# Mutating a nanobody against a Spiribacter glutaredoxin family protein

The nanobody covers a mostly helical surface on a glutaredoxin family protein from Spiribacter sp. 2438, where hydrophobic side chains lie among positively charged ones. All structures and binding effects described here are computed rather than measured.

Target sequence: MKVMHFYTTEGCRLCDEALQWVIPIMERLSVKLEVIEIMDEASLEKAYGERIPVLAWSHGAESLDWPFDRAAVYRFGMHS

Starting nanobody: EVQLVESGGGLVQAGGSLRLFCAASGFTFSDYVMAWLRQAPGKRREWVALIDPDGDTYYADSVKDRFTISRDNAKNTVSLQMNSLKPEDTAIYFCARLDGGDNTLWGQGTQVTVSS

Numbering is sequential along each chain, and mutations always refer to the binder. Initially, its CDR2 loop meets target Arg28, Arg70, Ala71 and Tyr74, while CDR3 meets target Leu29, Ser30 and Met78.

## p.Val33Phe/p.Asp54Tyr/p.Asp99Tyr

Q: What does an added aromatic in each CDR do?

A: The mutant ranks lower than the start and cannot be placed reliably. Originally, binder Val33 rests on target Tyr74, Asp54 forms a salt bridge with target Arg28, and Asp99 hydrogen-bonds to target Ser30. Added bulk or lost charge could be responsible.

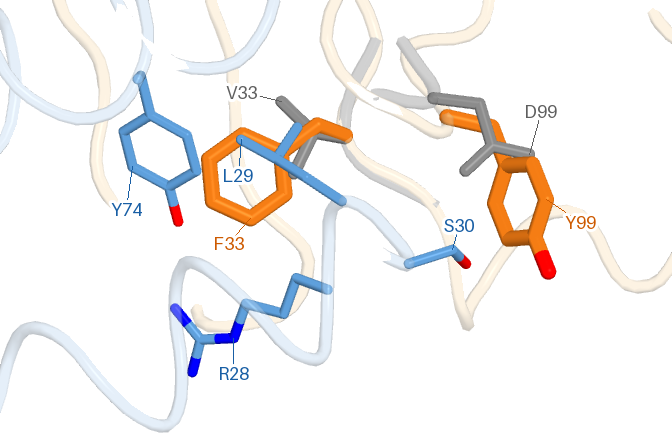
p.Val33Phe/p.Asp99Tyr on the earlier pose near target Arg28, Leu29, Ser30 and Tyr74, with old side chains gray, new ones orange and target residues blue. Throughout, dashed lines are the polar contacts of just the one model drawn; the text follows the consensus of the predictions, so the two can differ.

## p.Asp54Trp/p.Gly101Gln

Q: How do larger residues in CDR2 and CDR3 fare?

A: Predicted affinity falls, and the binding mode becomes uncertain. Tryptophan cannot keep the salt bridge to target Arg28, and glutamine may crowd a spot where glycine only grazes target Trp57, Gly77 and His79.

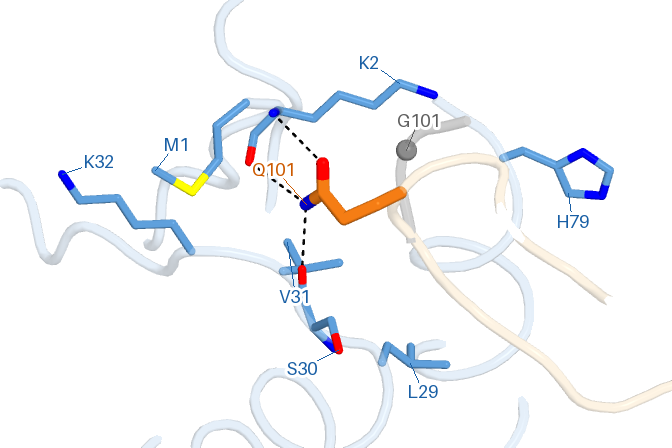
p.Gly101Gln near target Lys2, Leu29, Ser30 and His79.

## p.Asp54Tyr/p.Tyr58Lys/p.Asp102Tyr

Q: What if the loops become more positive?

A: The mutant scores below the start, with no dependable placement. It gives up the charge pairing with target Arg28 and the ring against target Arg70, Ala71 and Tyr74. Binder Asp102 only brushes target Lys2. Extra positive charge plausibly suits this basic surface poorly.

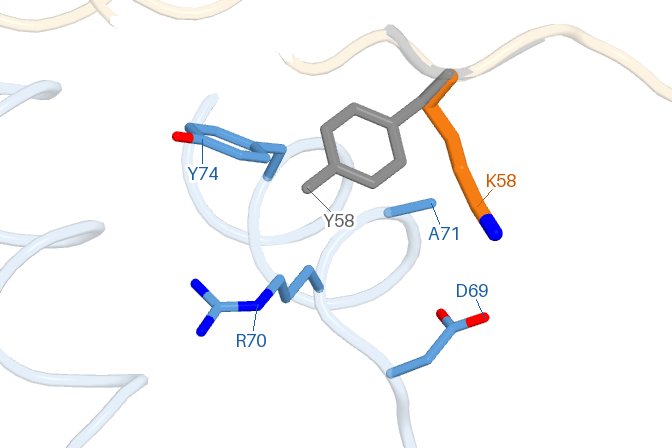
p.Tyr58Lys on the earlier pose, near target Arg70, Ala71 and Tyr74.

## p.Leu98Val

Q: What follows from shortening this CDR3 side chain?

A: The modelled interaction gets much stronger, making this mutant the current lead. Valine keeps contact with target Met78 but releases target Leu29. Binder Gly101 and Asp102 gain backbone hydrogen bonds to target Lys2 and Met78 respectively, and binder Val33 reaches target Arg28. Binder Leu37 loses target Met78, and binder Asp99 its bond to target Ser30. The smaller residue may let CDR3 settle more favorably.

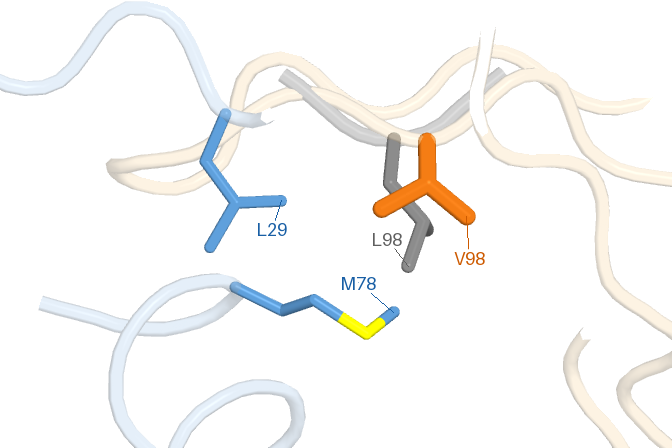
p.Leu98Val beside target Leu29 and Met78.

## p.Asp52Tyr/p.Asp54Trp/p.Asp99Trp

Q: What happens when these aspartates become aromatics?

A: Predicted affinity falls sharply, and no clear pose emerges. Binder Asp52 and Asp54 both pair with target Arg28, and Asp52 also hydrogen-bonds to target Tyr74. Binder Asp99 has only glancing contacts in the current lead, so the lost salt bridges are the likelier cause.

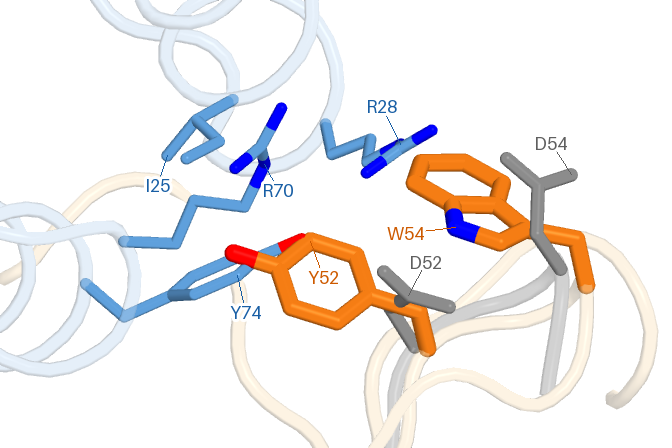
p.Asp52Tyr/p.Asp54Trp on the earlier pose, near target Arg28, Arg70 and Tyr74.

## p.Leu50Thr/p.Gly100Trp

Q: How does a smaller CDR2 residue combine with a larger CDR3 one?

A: The mutant ranks far higher and becomes the current lead. Binder Trp100 keeps glycine's backbone hydrogen bond to target Leu29 and nestles among target Met26, Leu29, Val31, Trp57, Val73, Tyr74, Gly77 and Met78. Binder Thr50 touches target Tyr74 as leucine does, though binder Val33 loses its contact there and Asp52 its hydrogen bond. Filling a hydrophobic pocket probably drives the gain, but neither mutation is tested alone.

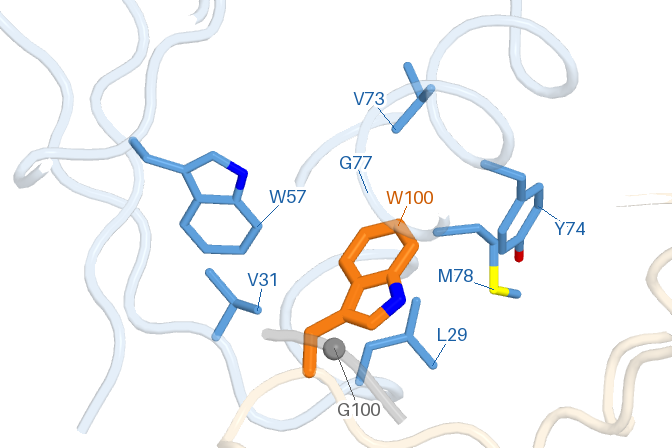
p.Gly100Trp with target Leu29, Val31, Trp57, Tyr74 and Met78.

## p.Asp99Ser/p.Gly101Ser/p.Asp102Arg

Q: What comes of changing the neighbors of binder Trp100?

A: The change is predicted to weaken binding greatly, leaving the pose unresolved. In the current lead, binder Asp99 again hydrogen-bonds to target Ser30, while binder Gly101 and Asp102 skim target Lys2. Arginine may repel that lysine, and the serines may disturb the loop.

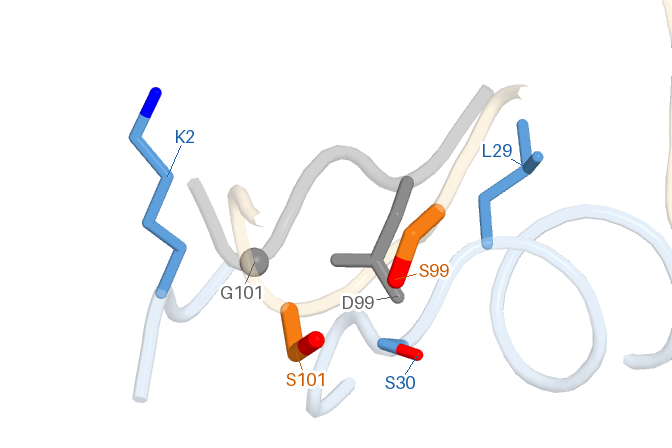
p.Asp99Ser/p.Gly101Ser on the earlier pose, near target Lys2, Leu29 and Ser30.

## p.Phe29Val/p.Tyr58Phe/p.Thr104Ser

Q: What does trimming a side chain in each CDR do?

A: Predicted affinity rises, and all three mutations are carried forward. Binder Phe58 lies against target Arg70, Ala71 and Tyr74 just as tyrosine does, while binder positions 29 and 104 lack stable contacts before and after. Binder Asp56 gains a salt bridge to target Arg70, and binder Leu37 loses a regained contact with target Met78. The bridge may help, but no single mutation can be credited.

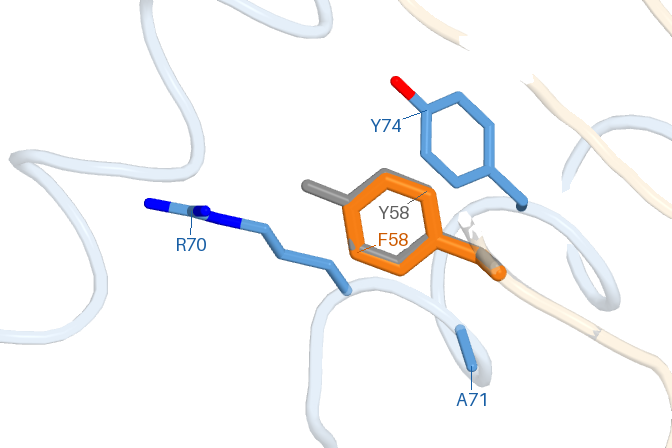
p.Tyr58Phe beside target Arg70, Ala71 and Tyr74.

## p.Phe58Tyr/p.Asp99Glu

Q: How does this conservative pair fare?

A: It scores far below the current lead, without a trustworthy pose. Earlier leads accommodate tyrosine on the patch that binder Phe58 covers, so suspicion falls partly on glutamate, which may be too long for aspartate's bond to target Ser30.

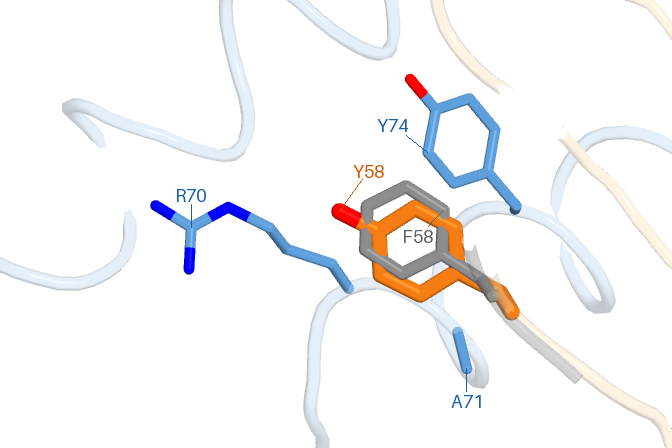
p.Phe58Tyr beside target Arg70, Ala71 and Tyr74.

## p.Phe58Thr

Q: What if this ring becomes a small polar group?

A: The modelled interaction gets much weaker, and its geometry is uncertain. Threonine is probably too short to cover target Arg70, Ala71 and Tyr74 as the ring does.

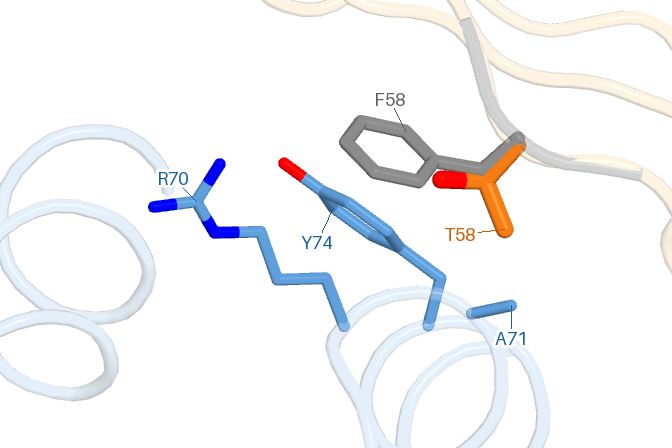
p.Phe58Thr on the earlier pose, near target Arg70, Ala71 and Tyr74.

## p.Val98Leu/p.Trp100Ser

Q: What does redistributing bulk within CDR3 do?

A: The mutant ranks far lower and finds no settled placement. Serine presumably leaves tryptophan's pocket empty, while leucine reverses an earlier favorable mutation beside target Leu29 and Met78. Both may contribute.

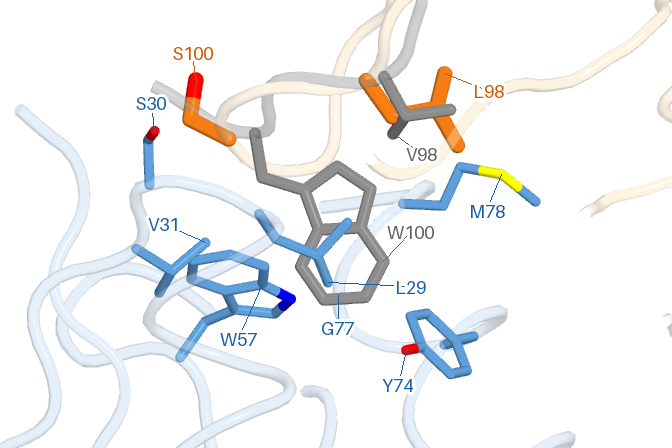
p.Val98Leu/p.Trp100Ser with target Leu29, Trp57, Tyr74 and Met78.

## p.Val33Leu

Q: What difference does an extra carbon in CDR1 make?

A: Predicted affinity falls steeply, with no reliable pose. Binder Val33 sits against target Arg28, Leu29 and Tyr74, in a space that appears too tight for leucine.

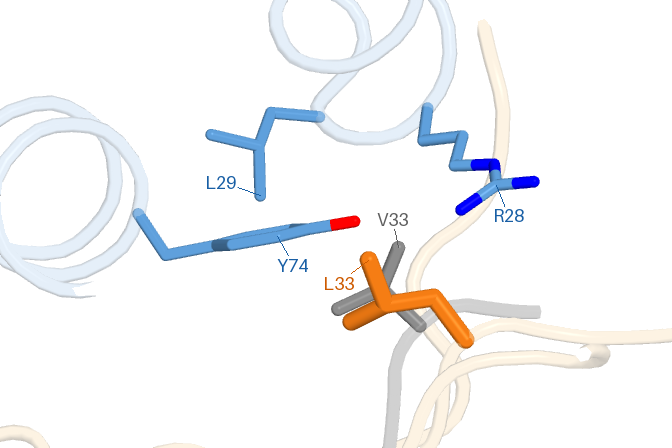
p.Val33Leu beside target Arg28, Leu29 and Tyr74.

## p.Ala35Phe/p.Gly101Thr

Q: What happens when these small residues grow?

A: The mutant scores far below the current lead. Where alanine only grazes target Met78, phenylalanine contacts target Leu29, Tyr74 and Met78. Threonine touches target Ser30 but loses glycine's backbone hydrogen bond to target Leu29, and binder Trp47 loses its hold on target Tyr74 and His79. These losses may outweigh the added contacts.

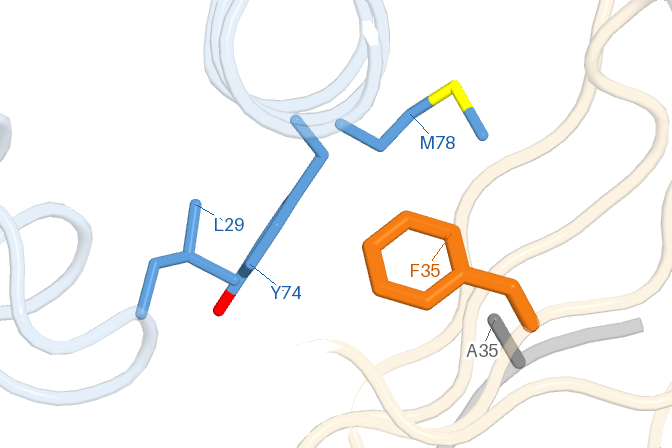
p.Ala35Phe beside target Leu29, Tyr74 and Met78.

## p.Pro53Thr/p.Phe58Lys

Q: How does a more polar CDR2 perform?

A: It is predicted to weaken binding markedly, and the pose is unclear. Proline rests on target Arg28 and may brace the neighboring binder aspartates. Lysine replaces the ring with a charge that target Arg70 could repel.

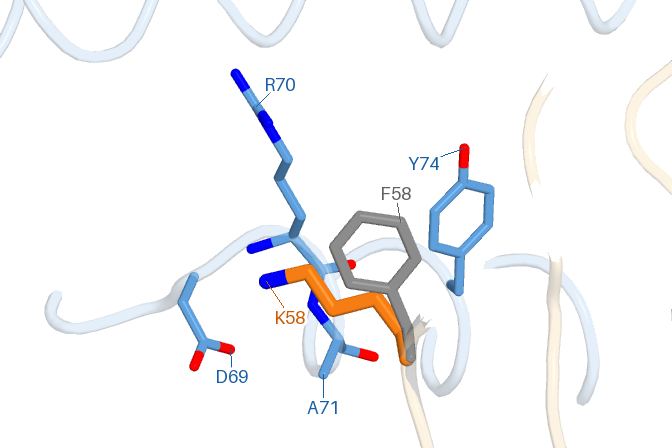
p.Phe58Lys on the earlier pose, near target Asp69, Arg70, Ala71 and Tyr74.

## p.Asp56Trp

Q: What does trading charge for bulk do here?

A: The mutant ranks far lower. The salt bridge to target Arg70 disappears, tryptophan finds no lasting contact, and binder Gly101 loses its backbone bond to target Leu29. This suggests that the charge pair matters.

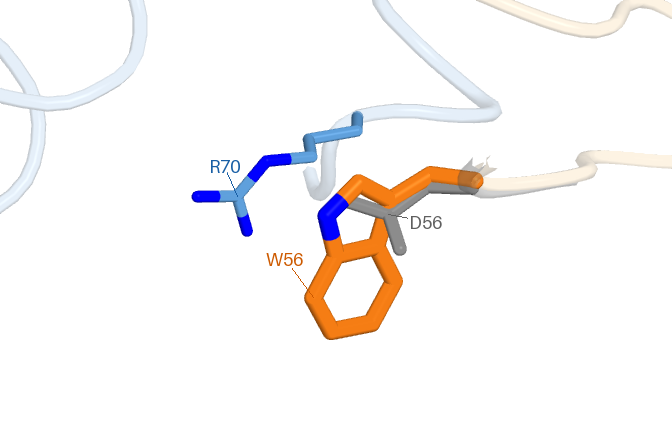
p.Asp56Trp with target Arg70.

## p.Ala35Thr/p.Phe58Ala

Q: What if one side chain grows while another shrinks?

A: The modelled interaction gets far weaker, with no convincing placement. Alanine likely cannot replace the ring against target Arg70, Ala71 and Tyr74. The effect of threonine, near target Met78, cannot be separated.

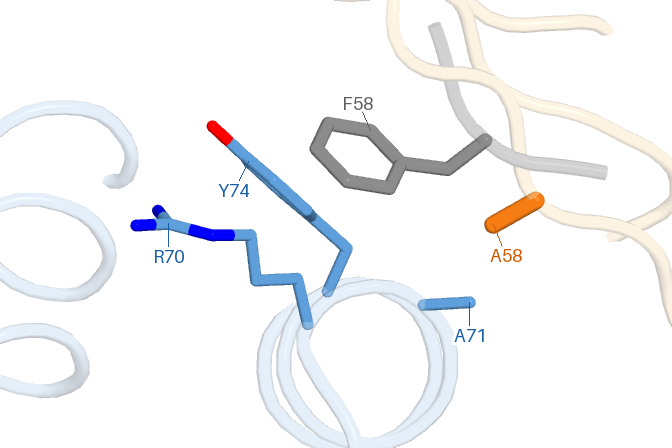
p.Phe58Ala beside target Arg70, Ala71 and Tyr74.

## p.Phe58Met

Q: How does a flexible hydrophobic chain compare with the ring?

A: Predicted affinity falls a long way, and the pose is uncertain. The patch formed by target Arg70, Ala71 and Tyr74 seems to need a flat aromatic shape as well as hydrophobicity.

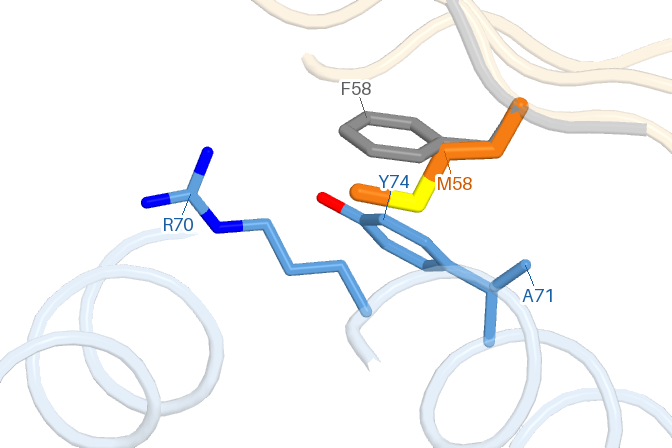
p.Phe58Met on the earlier pose, near target Arg70, Ala71 and Tyr74.

## What this target wants from a binder

The best design carries p.Phe29Val/p.Leu50Thr/p.Tyr58Phe/p.Leu98Val/p.Gly100Trp/p.Thr104Ser. It ranks far higher than the start, with a confidently predicted interface.

Final sequence: EVQLVESGGGLVQAGGSLRLFCAASGFTVSDYVMAWLRQAPGKRREWVATIDPDGDTFYADSVKDRFTISRDNAKNTVSLQMNSLKPEDTAIYFCARVDWGDNSLWGQGTQVTVSS

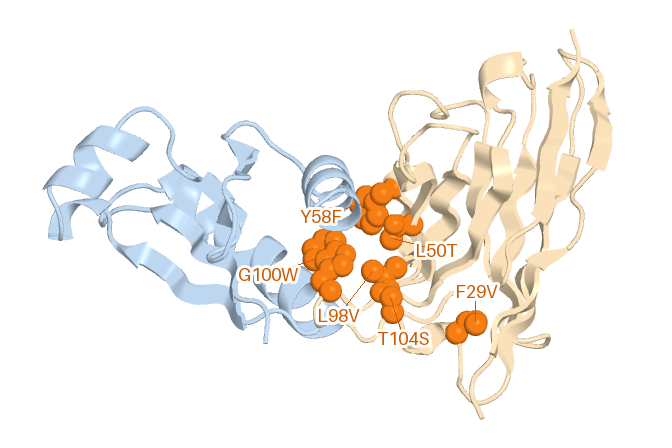
The whole final complex, with the target pale blue, the binder pale orange and side chains that differ from the start as orange spheres.

The predictions favor a closely fitted hydrophobic center. Binder Trp100 fills the pocket around target Leu29, Val31, Trp57 and Met78, compact valines suit binder positions 33 and 98, and binder Phe58 covers target Arg70, Ala71 and Tyr74. The binder's framework Trp47 lies along that same helix.

Around this center they favor acidic residues: binder Asp52 and Asp54 for target Arg28, Asp56 for target Arg70, Asp102 for target Lys2, and Asp99 for target Ser30. Of these, only Asp56 is tested alone.

They disfavor swapping those aspartates for aromatics, removing the ring at binder position 58 and enlarging binder Val33. Combined mutations also argue, less directly, against adding positive charge or enlarging binder Ala35 and Gly101.